Biochemist: A lone tyrosine sits on a helix in the site we are considering, on the Toprim domain of recombination protein RecR from Neorickettsia sennetsu.

The target sequence is: DIVCVVEEITDLWAIEKAGVHNGRYHVLNGALSIVDGITPETLQIEKLKRRVSSGAVKELIIATNATVEGQTTAQYIVEVLKGTQVKLSFLAHGIP

The starting minibinder is: MSRRDRKRRRYKRFARIVLRILQKLINIAEEVLRDPEPPIGDRSPYDVNAALLLKAMTGAQRKEYLRKLREARREVARADAQ

Folding the sequences together gives this model.
């Protein structure tokens, strides 16, 4: 099963409209920000980790935005999933 | 260990991971500003993706992105010191 991680539901709509993903989504409803108090707990990253660790997810496509917050979130997800067997890839999204 | 202590420890771990990430992203951005062709070698796919994102930006966008990265690093470092 292939899951695409996005920041917001509007990102999901954009990817669906482009027709570039034929799988399921994981919507974070935000991005990591120390200033805004948005932490891995706020984004429920543990839920994503559990979903991946259960073996239900064979590939995770990270499609956060091309912002500092989006890239920080993407790299954090990569870091916390080190040691798992999941295939990690990126979807080019939000490039101006 | 109290609930407060566990929350503080998780926050500290989170902040340290983010500092490492921000420093890595800053290094990549500085590298792309010096030489926009990415190095060939053992760079991870995730580092390559970050470099390609920066290459798609204008020079003005890259400089602004680097400024924001440095600002974020300062903010995380300040929060971690508390």
């Amino acid at each position: 099963d292939i899951v695409c991680v996005v920041e917001e539901i509007t990102d999901l709509w954009a990817i669906e409209k482009a027709g570039v993903h034929n799988g399921r989504y994981h919507v974070l409803n935000g991005a990591l920000s120390i200033v805004d108090g948005i932490t891995p707990e706020t984004l429920q990253i543990e839920k994503l980790k559990r979903r991946v660790s259960s073996g239900a997810v064979k590939e995770l496509i990270i499609a956060t935005n091309a912002t500092v917050e989006g890239q920080t979130t993407a790299q954090y997800i990569v870091e916390v999933l080190k040691g798992t067997q999941v295939k990690l890839s990126f979807l080019a999204h939000g490039i101006p | 260990m109290s609930r407060r202590d566990r929350k503080r420890r998780r926050y500290k771990r989170f902040a340290r991971i983010v500092l490492r990430i921000l420093q890595k992203l800053i290094n990549i951005a500085e590298e792309v500003l010096r030489d926009p062709e990415p190095p060939i070698g053992d760079r991870s796919p995730y580092d390559v993706n970050a470099a390609l994102l920066l290459k798609a930006m204008t020079g003005a966008q890259r400089k602004e992105y680097l400024r924001k990265l440095r600002e974020a690093r300062r903010e995380v470092a300040r929060a971690d010191a508390q």

How do the two fit together?

Structural biologist: The complexes are computed models, and every binding outcome is a prediction drawn from them, not a measurement. That tyrosine, target Tyr76, meets Phe14, Ile17 and Ile21 on the binder's first helix. The binder's second helix covers target Phe90, on a strand, and reaches target Ile95. Its third helix rests against target Val68 and the loop carrying target Ile34 and Val35.

Biochemist: Taking the start as the running best, what does p.Leu25Tyr do?

Structural biologist: It is expected to reduce affinity sharply. Binder Leu25, in the first helix, lies against target Gln71. Tyrosine keeps that contact and adds packing and a hydrogen bond with target Gln75. However, binder Tyr46 loses its backbone hydrogen bond to that same glutamine, and binder Leu53 loses target Ala66 and Gln71. The larger ring seems to gain its contacts at the second helix's expense.

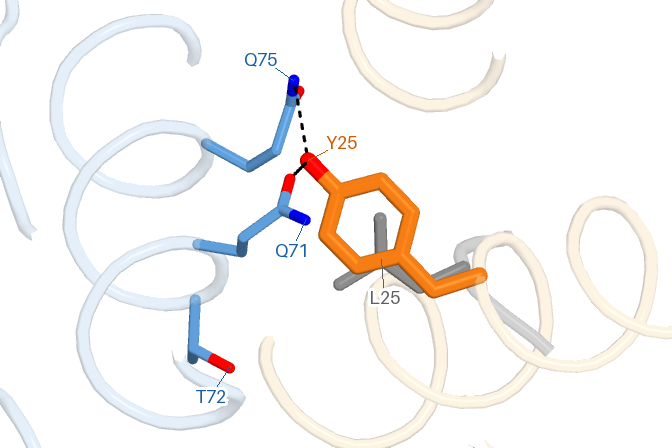
The p.Leu25Tyr replacement, with the old side chain gray, the new one orange, and target Gln71, Thr72 and Gln75 blue. The close-ups each come from a single predicted structure, whose polar contacts are dashed; some don't hold up in repeat predictions, and the text doesn't count them.

Biochemist: What about p.Lys7Arg?

Structural biologist: Affinity is expected to stay about the same. Binder Lys7, early in the first helix, only grazes target Glu41, and arginine finds no lasting partner. There is apparently little to lose here, and lysine stays.

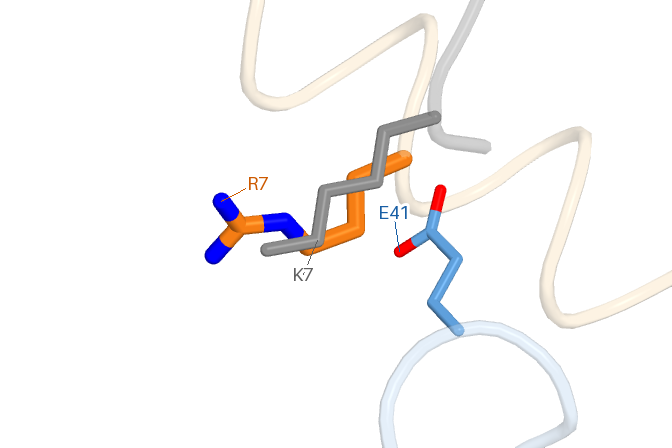
The p.Lys7Arg replacement beside target Glu41.

Biochemist: And p.Glu37Gly?

Structural biologist: No real change in affinity is predicted. Binder position 37 lies in a loop, where neither residue holds a contact with the target. That probably explains why removing a charge and freeing the backbone matter so little.

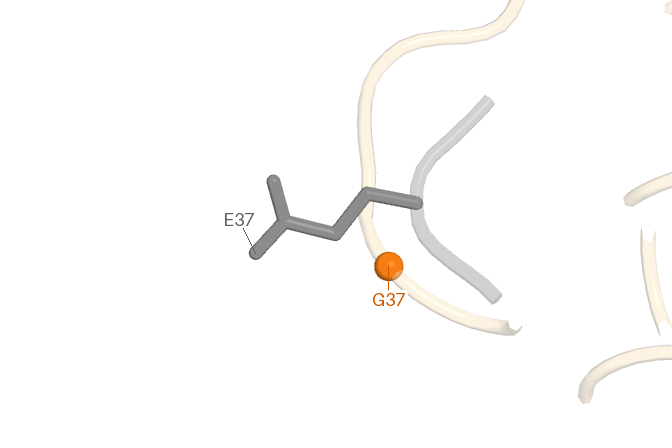
The p.Glu37Gly replacement, with no target residue near enough to draw.

Biochemist: How does p.Val76Thr fare?

Structural biologist: It is expected to enhance affinity, and this variant becomes the running best. Binder position 76, in the third helix, rests on target Ile34 before and after. Threonine keeps valine's branched shape but exchanges a methyl for a hydroxyl. That might suit a partly exposed position, though the contacts themselves do not explain the gain.

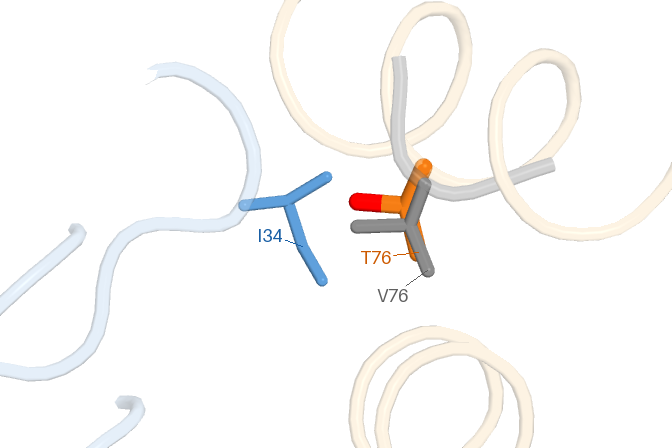
The p.Val76Thr replacement next to target Ile34.

Biochemist: With that threonine carried forward, what comes of p.Lys68Arg?

Structural biologist: Predicted affinity holds level. Binder Lys68, in the third helix, just brushes target Val68, and arginine does likewise. One long, positive side chain seems as serviceable as the other, so the running best is unchanged.

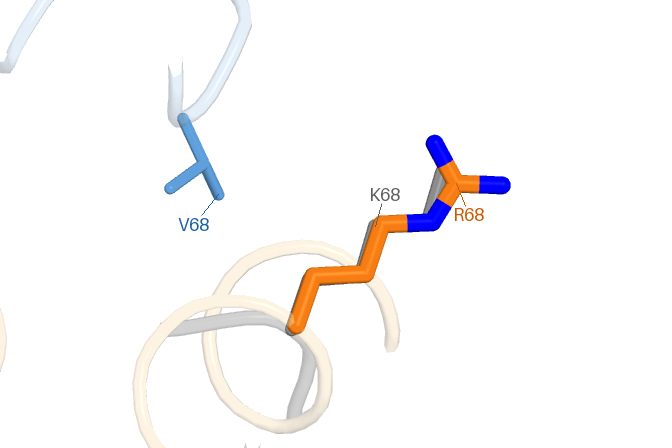
The binder's p.Lys68Arg replacement with target Val68.

Biochemist: What happens with p.Leu22Pro?

Structural biologist: This is expected to reduce affinity greatly. Binder Leu22 makes only glancing contact with target Val68 and Thr72, yet with proline the binder cannot be placed reliably on the target. Proline lacks the backbone hydrogen needed for helical hydrogen bonding, so it probably distorts the first helix, which carries much of the interface.

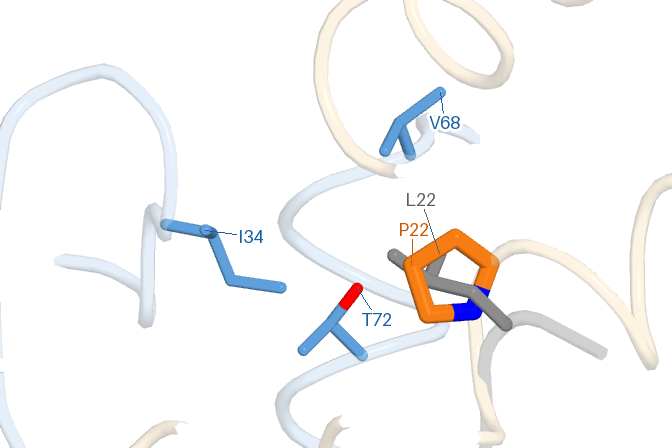
The p.Leu22Pro replacement among target Ile34, Val68 and Thr72.

Biochemist: And p.Leu69Trp?

Structural biologist: A large reduction in affinity is expected. Binder Leu69, in the third helix, sits against target Val68, and so does tryptophan, which leaves the loss unexplained by contacts alone. Perhaps the broad, rigid indole fits poorly where leucine can settle around a small hydrophobic side chain.

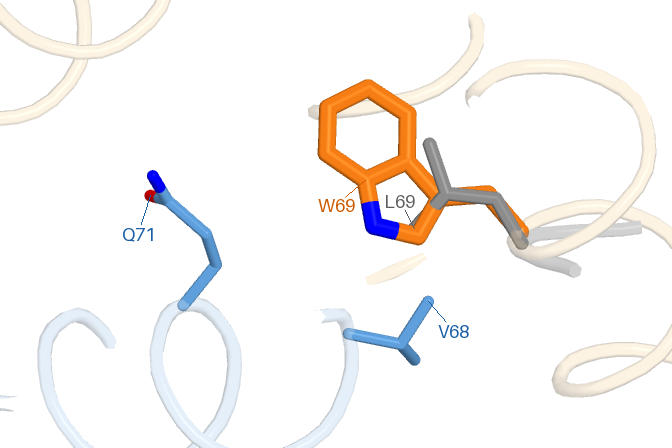
The p.Leu69Trp replacement near target Val68 and Gln71.

Biochemist: What is the prediction for p.Ala56Arg?

Structural biologist: It is expected to leave affinity much as it is. Binder Ala56, in the second helix, contacts target Ile95, and arginine preserves that. Its hydrocarbon stem may stand in for the methyl while its charge reaches solvent. Alanine is retained.

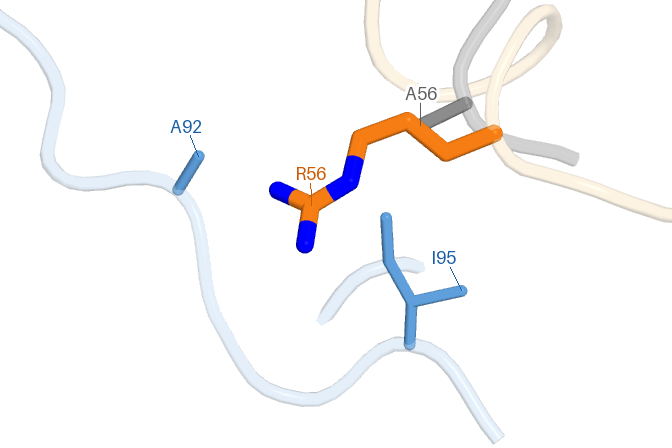
The p.Ala56Arg replacement with target Ala92 and Ile95.

Biochemist: How about p.Asn49Val?

Structural biologist: Again, no appreciable shift in affinity is predicted. At binder position 49, in the second helix, both asparagine and valine lean on target Phe90. The ring appears to accept a compact neighbour whether polar or hydrophobic, and the replacement is not carried forward.

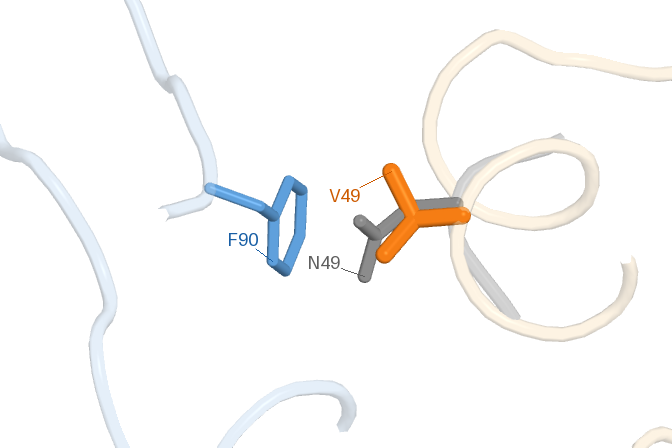
The p.Asn49Val replacement beside target Phe90.

Biochemist: What does p.Lys68Tyr give?

Structural biologist: It is expected to reduce affinity. Where binder Lys68 skims target Val68, tyrosine presses against target Val68 and Glu69 and hydrogen bonds to the glutamate. Meanwhile, binder Leu53 trades target Ile95 for target His93. The new contacts may shift the binder enough to sacrifice a better hydrophobic pairing elsewhere.

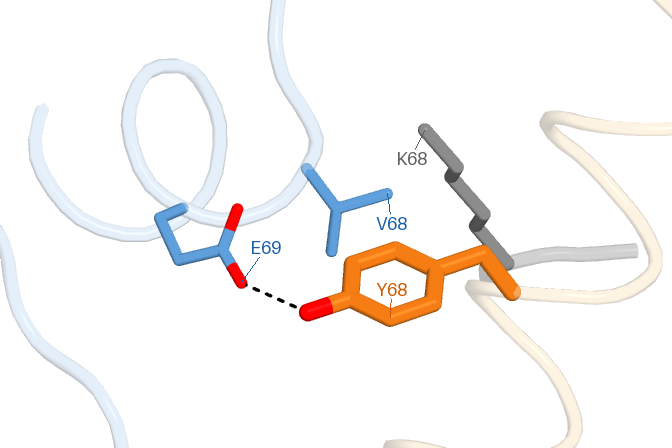
The binder's p.Lys68Tyr replacement with target Val68 and Glu69.

Biochemist: And p.Tyr65Asp?

Structural biologist: That is expected to reduce affinity severely. Binder Tyr65, in the third helix, covers target Thr67 and Val68. Aspartate scarcely reaches the valine, and binder Leu53 also loses target Gln71. A short, charged side chain presumably cannot supply the ring's broad packing surface, and it is costly to shield from water.

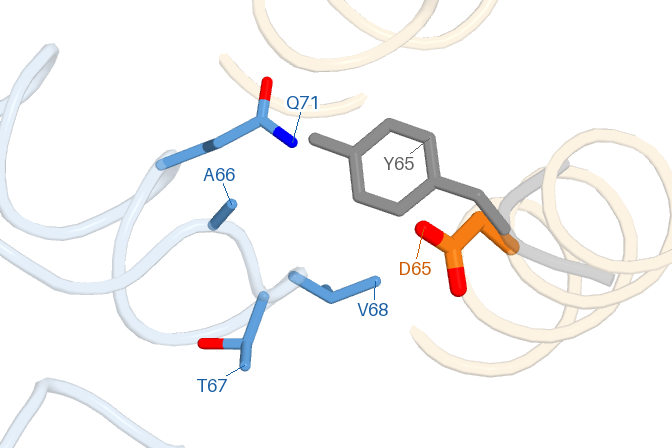
The p.Tyr65Asp replacement among target Ala66, Thr67, Val68 and Gln71.

Biochemist: Where does p.Ile17Val come out?

Structural biologist: Its expected affinity is on a par with the running best. Binder Ile17, in the first helix, lies against target Tyr76, and valine still reaches that ring. The extra carbon of isoleucine looks dispensable, though removing it brings no advantage.

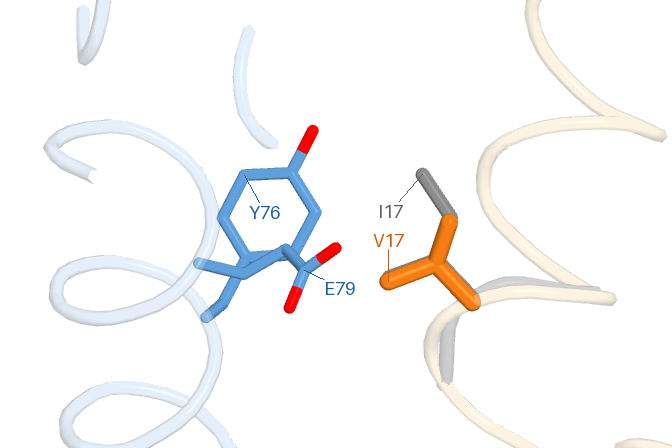
The p.Ile17Val replacement near target Tyr76 and Glu79.

Biochemist: What about p.Tyr46Glu?

Structural biologist: This replacement is expected to enhance affinity, and it joins binder Thr76 in the running best. Binder Tyr46, in the second helix, contacts target Val78, Leu88 and Phe90. Glutamate gives up the leucine, keeps the other two and settles against target Gln75. It also makes the backbone hydrogen bond to that glutamine, which is present in the starting model but missing from the threonine variant. Binder Leu25 gains contact with target Gln75 too. Since no salt bridge appears, the benefit may come from closer seating against the target helix more than from charge.

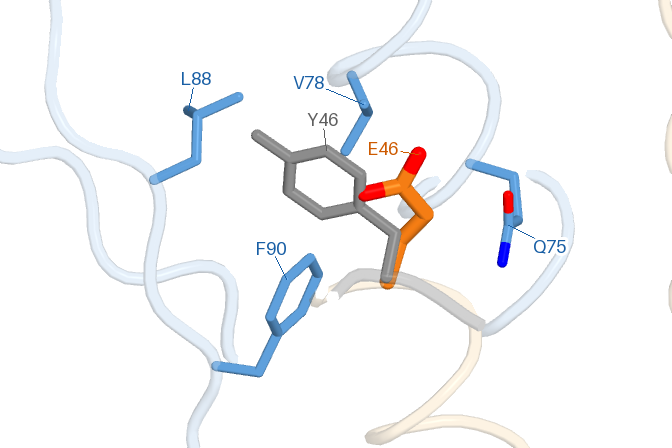
The p.Tyr46Glu replacement with target Gln75, Val78, Leu88 and Phe90.

Biochemist: On that background, what does p.Arg10Glu do?

Structural biologist: Affinity is expected to be essentially unaffected. Binder Arg10, in the first helix, forms a salt bridge with target Glu41, whereas glutamate has no stable contact. Binder Lys7 takes over the bridge, which may compensate for the charge reversal. Arginine stays.

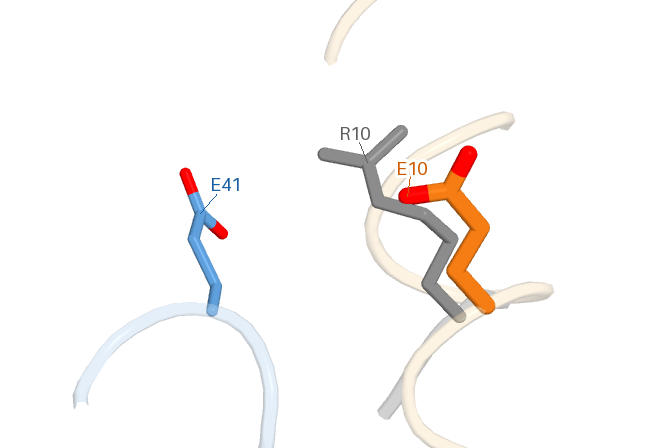
The p.Arg10Glu replacement beside target Glu41.

Biochemist: And p.Lys24Gln?

Structural biologist: Predicted affinity hardly moves. Binder Lys24, in the first helix, hydrogen bonds to target Gln75, and glutamine loses that without finding another partner. The bond probably contributes little, as is common when water can satisfy the same groups.

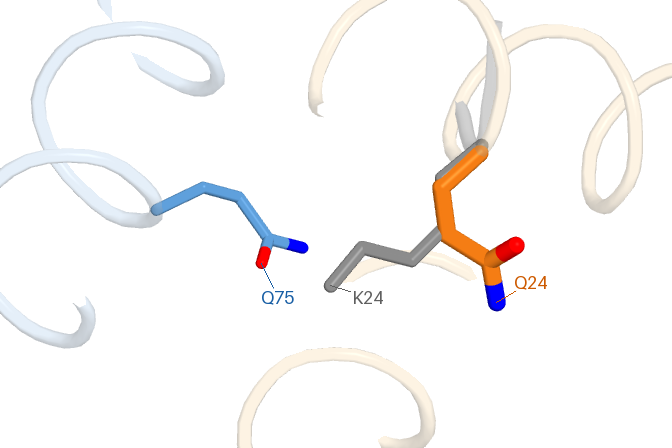
The p.Lys24Gln replacement next to target Gln75.

Biochemist: How does p.Lys68Glu compare?

Structural biologist: It is expected to make little difference to affinity. Glutamate, like lysine, only brushes target Val68. Binder position 68 thus tolerates flexible side chains of either charge, which suggests that tyrosine's difficulty lies in its bulk or the contacts it creates.

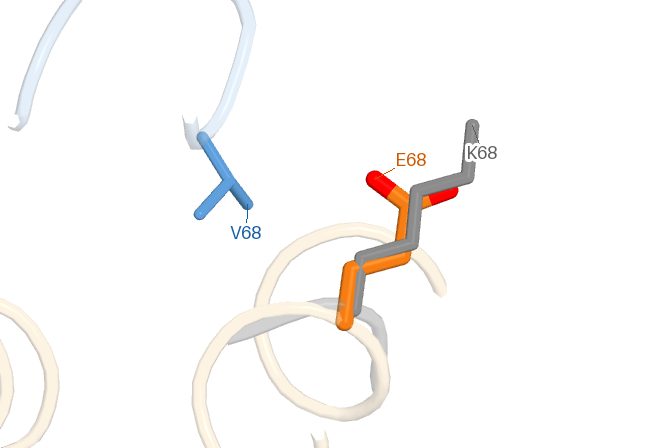
The binder's p.Lys68Glu replacement with target Val68.

Biochemist: What follows from p.Gln61Phe?

Structural biologist: It is expected to reduce affinity by a wide margin. Binder Gln61, in the third helix, lightly touches target Pro96, while phenylalanine lies against target Thr67 instead. That threonine is a partner of binder Tyr65, so the ring might disturb an existing fit, but the contacts do not establish a cause.

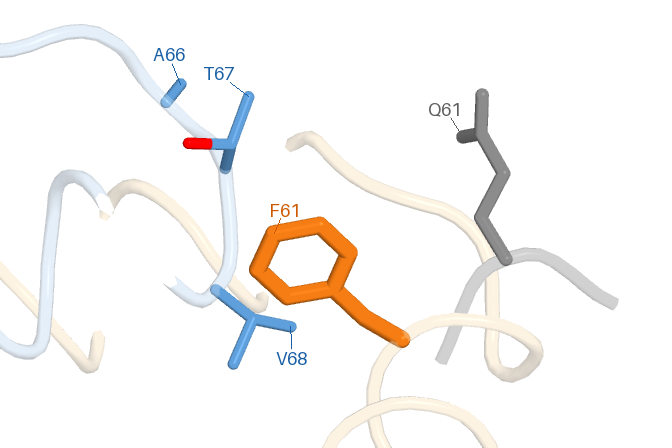
The p.Gln61Phe replacement, with the old binder overlaid on the new pose, near target Ala66, Thr67 and Val68.

Biochemist: And p.Ala15Leu?

Structural biologist: Enhanced affinity is expected, making this variant the running best. Binder Ala15, in the first helix, hardly reaches target Ile34, whereas leucine nestles against it. The longer hydrophobic side chain plausibly fills space around a loop residue that binder Phe14 and Thr76 also contact.

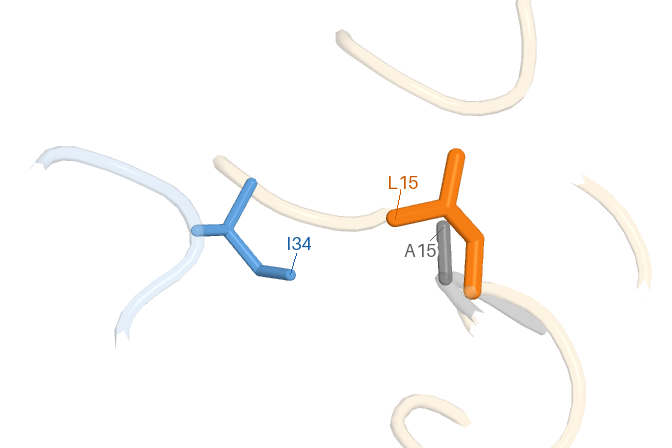
The p.Ala15Leu replacement beside target Ile34.

Biochemist: What does p.Leu22Val do?

Structural biologist: Affinity is expected to remain similar, so leucine stays. Binder Leu22 grazes target Val68 and Thr72, and valine grazes only the threonine. Tolerance of a smaller side chain supports the idea that proline's penalty here comes from the backbone.

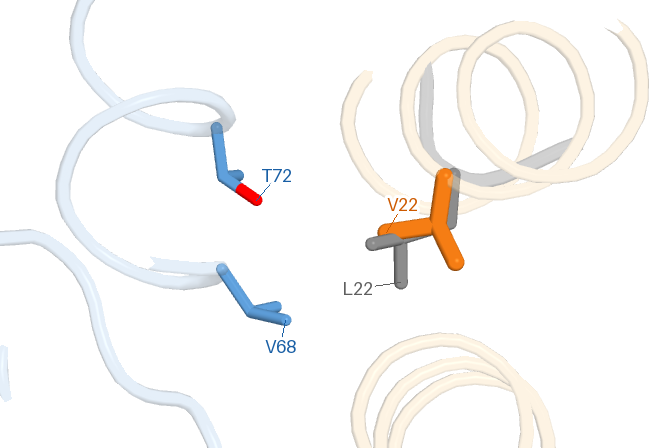
The p.Leu22Val replacement near target Val68 and Thr72.

Biochemist: Which design ranks best overall?

Structural biologist: The variant p.Ala15Leu/p.Tyr46Glu/p.Val76Thr does. Its interface is modelled with confidence, and together these replacements are expected to enhance affinity greatly over the start.

Its sequence is: MSRRDRKRRRYKRFLRIVLRILQKLINIAEEVLRDPEPPIGDRSPEDVNAALLLKAMTGAQRKEYLRKLREARRETARADAQ

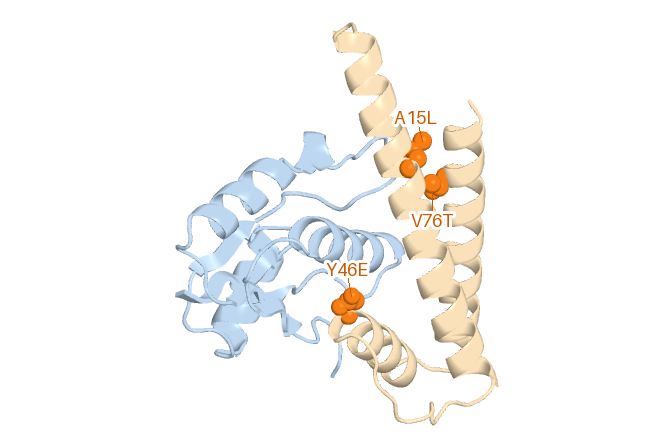
The whole final complex, with the target pale blue, the binder pale orange and the side chains that differ from the start as orange spheres.

Biochemist: So what does this target want from a binder?

Structural biologist: The predictions favor a hydrophobic face on the first helix, with binder Phe14, Ile17, Val18, Ile21 and Leu25 covering target Gln71, Thr72, Gln75 and Tyr76. Binder Arg20 adds a salt bridge to target Glu79. The case for binder positions 14, 18, 20 and 21 rests on contacts alone, since no variant alters them. Around target Ile34, the preference is for leucine over alanine at binder position 15 and threonine over valine at 76.

In the second helix, the predictions favor glutamate over tyrosine at binder position 46, with binder Leu53 keeping its hold on target Ala66, Gln71 and Ile95. In the third, they favor the ring of binder Tyr65 and the moderate size of binder Leu69 against target Val68. Peripheral charges appear more forgiving, at least when changed singly.

They disfavor proline within the first helix, aspartate at binder position 65, and the aromatic replacements at binder positions 25, 61, 68 and 69. Several of those rings add local contacts while predicted affinity falls, so a new contact is best judged by how the rest of the interface responds.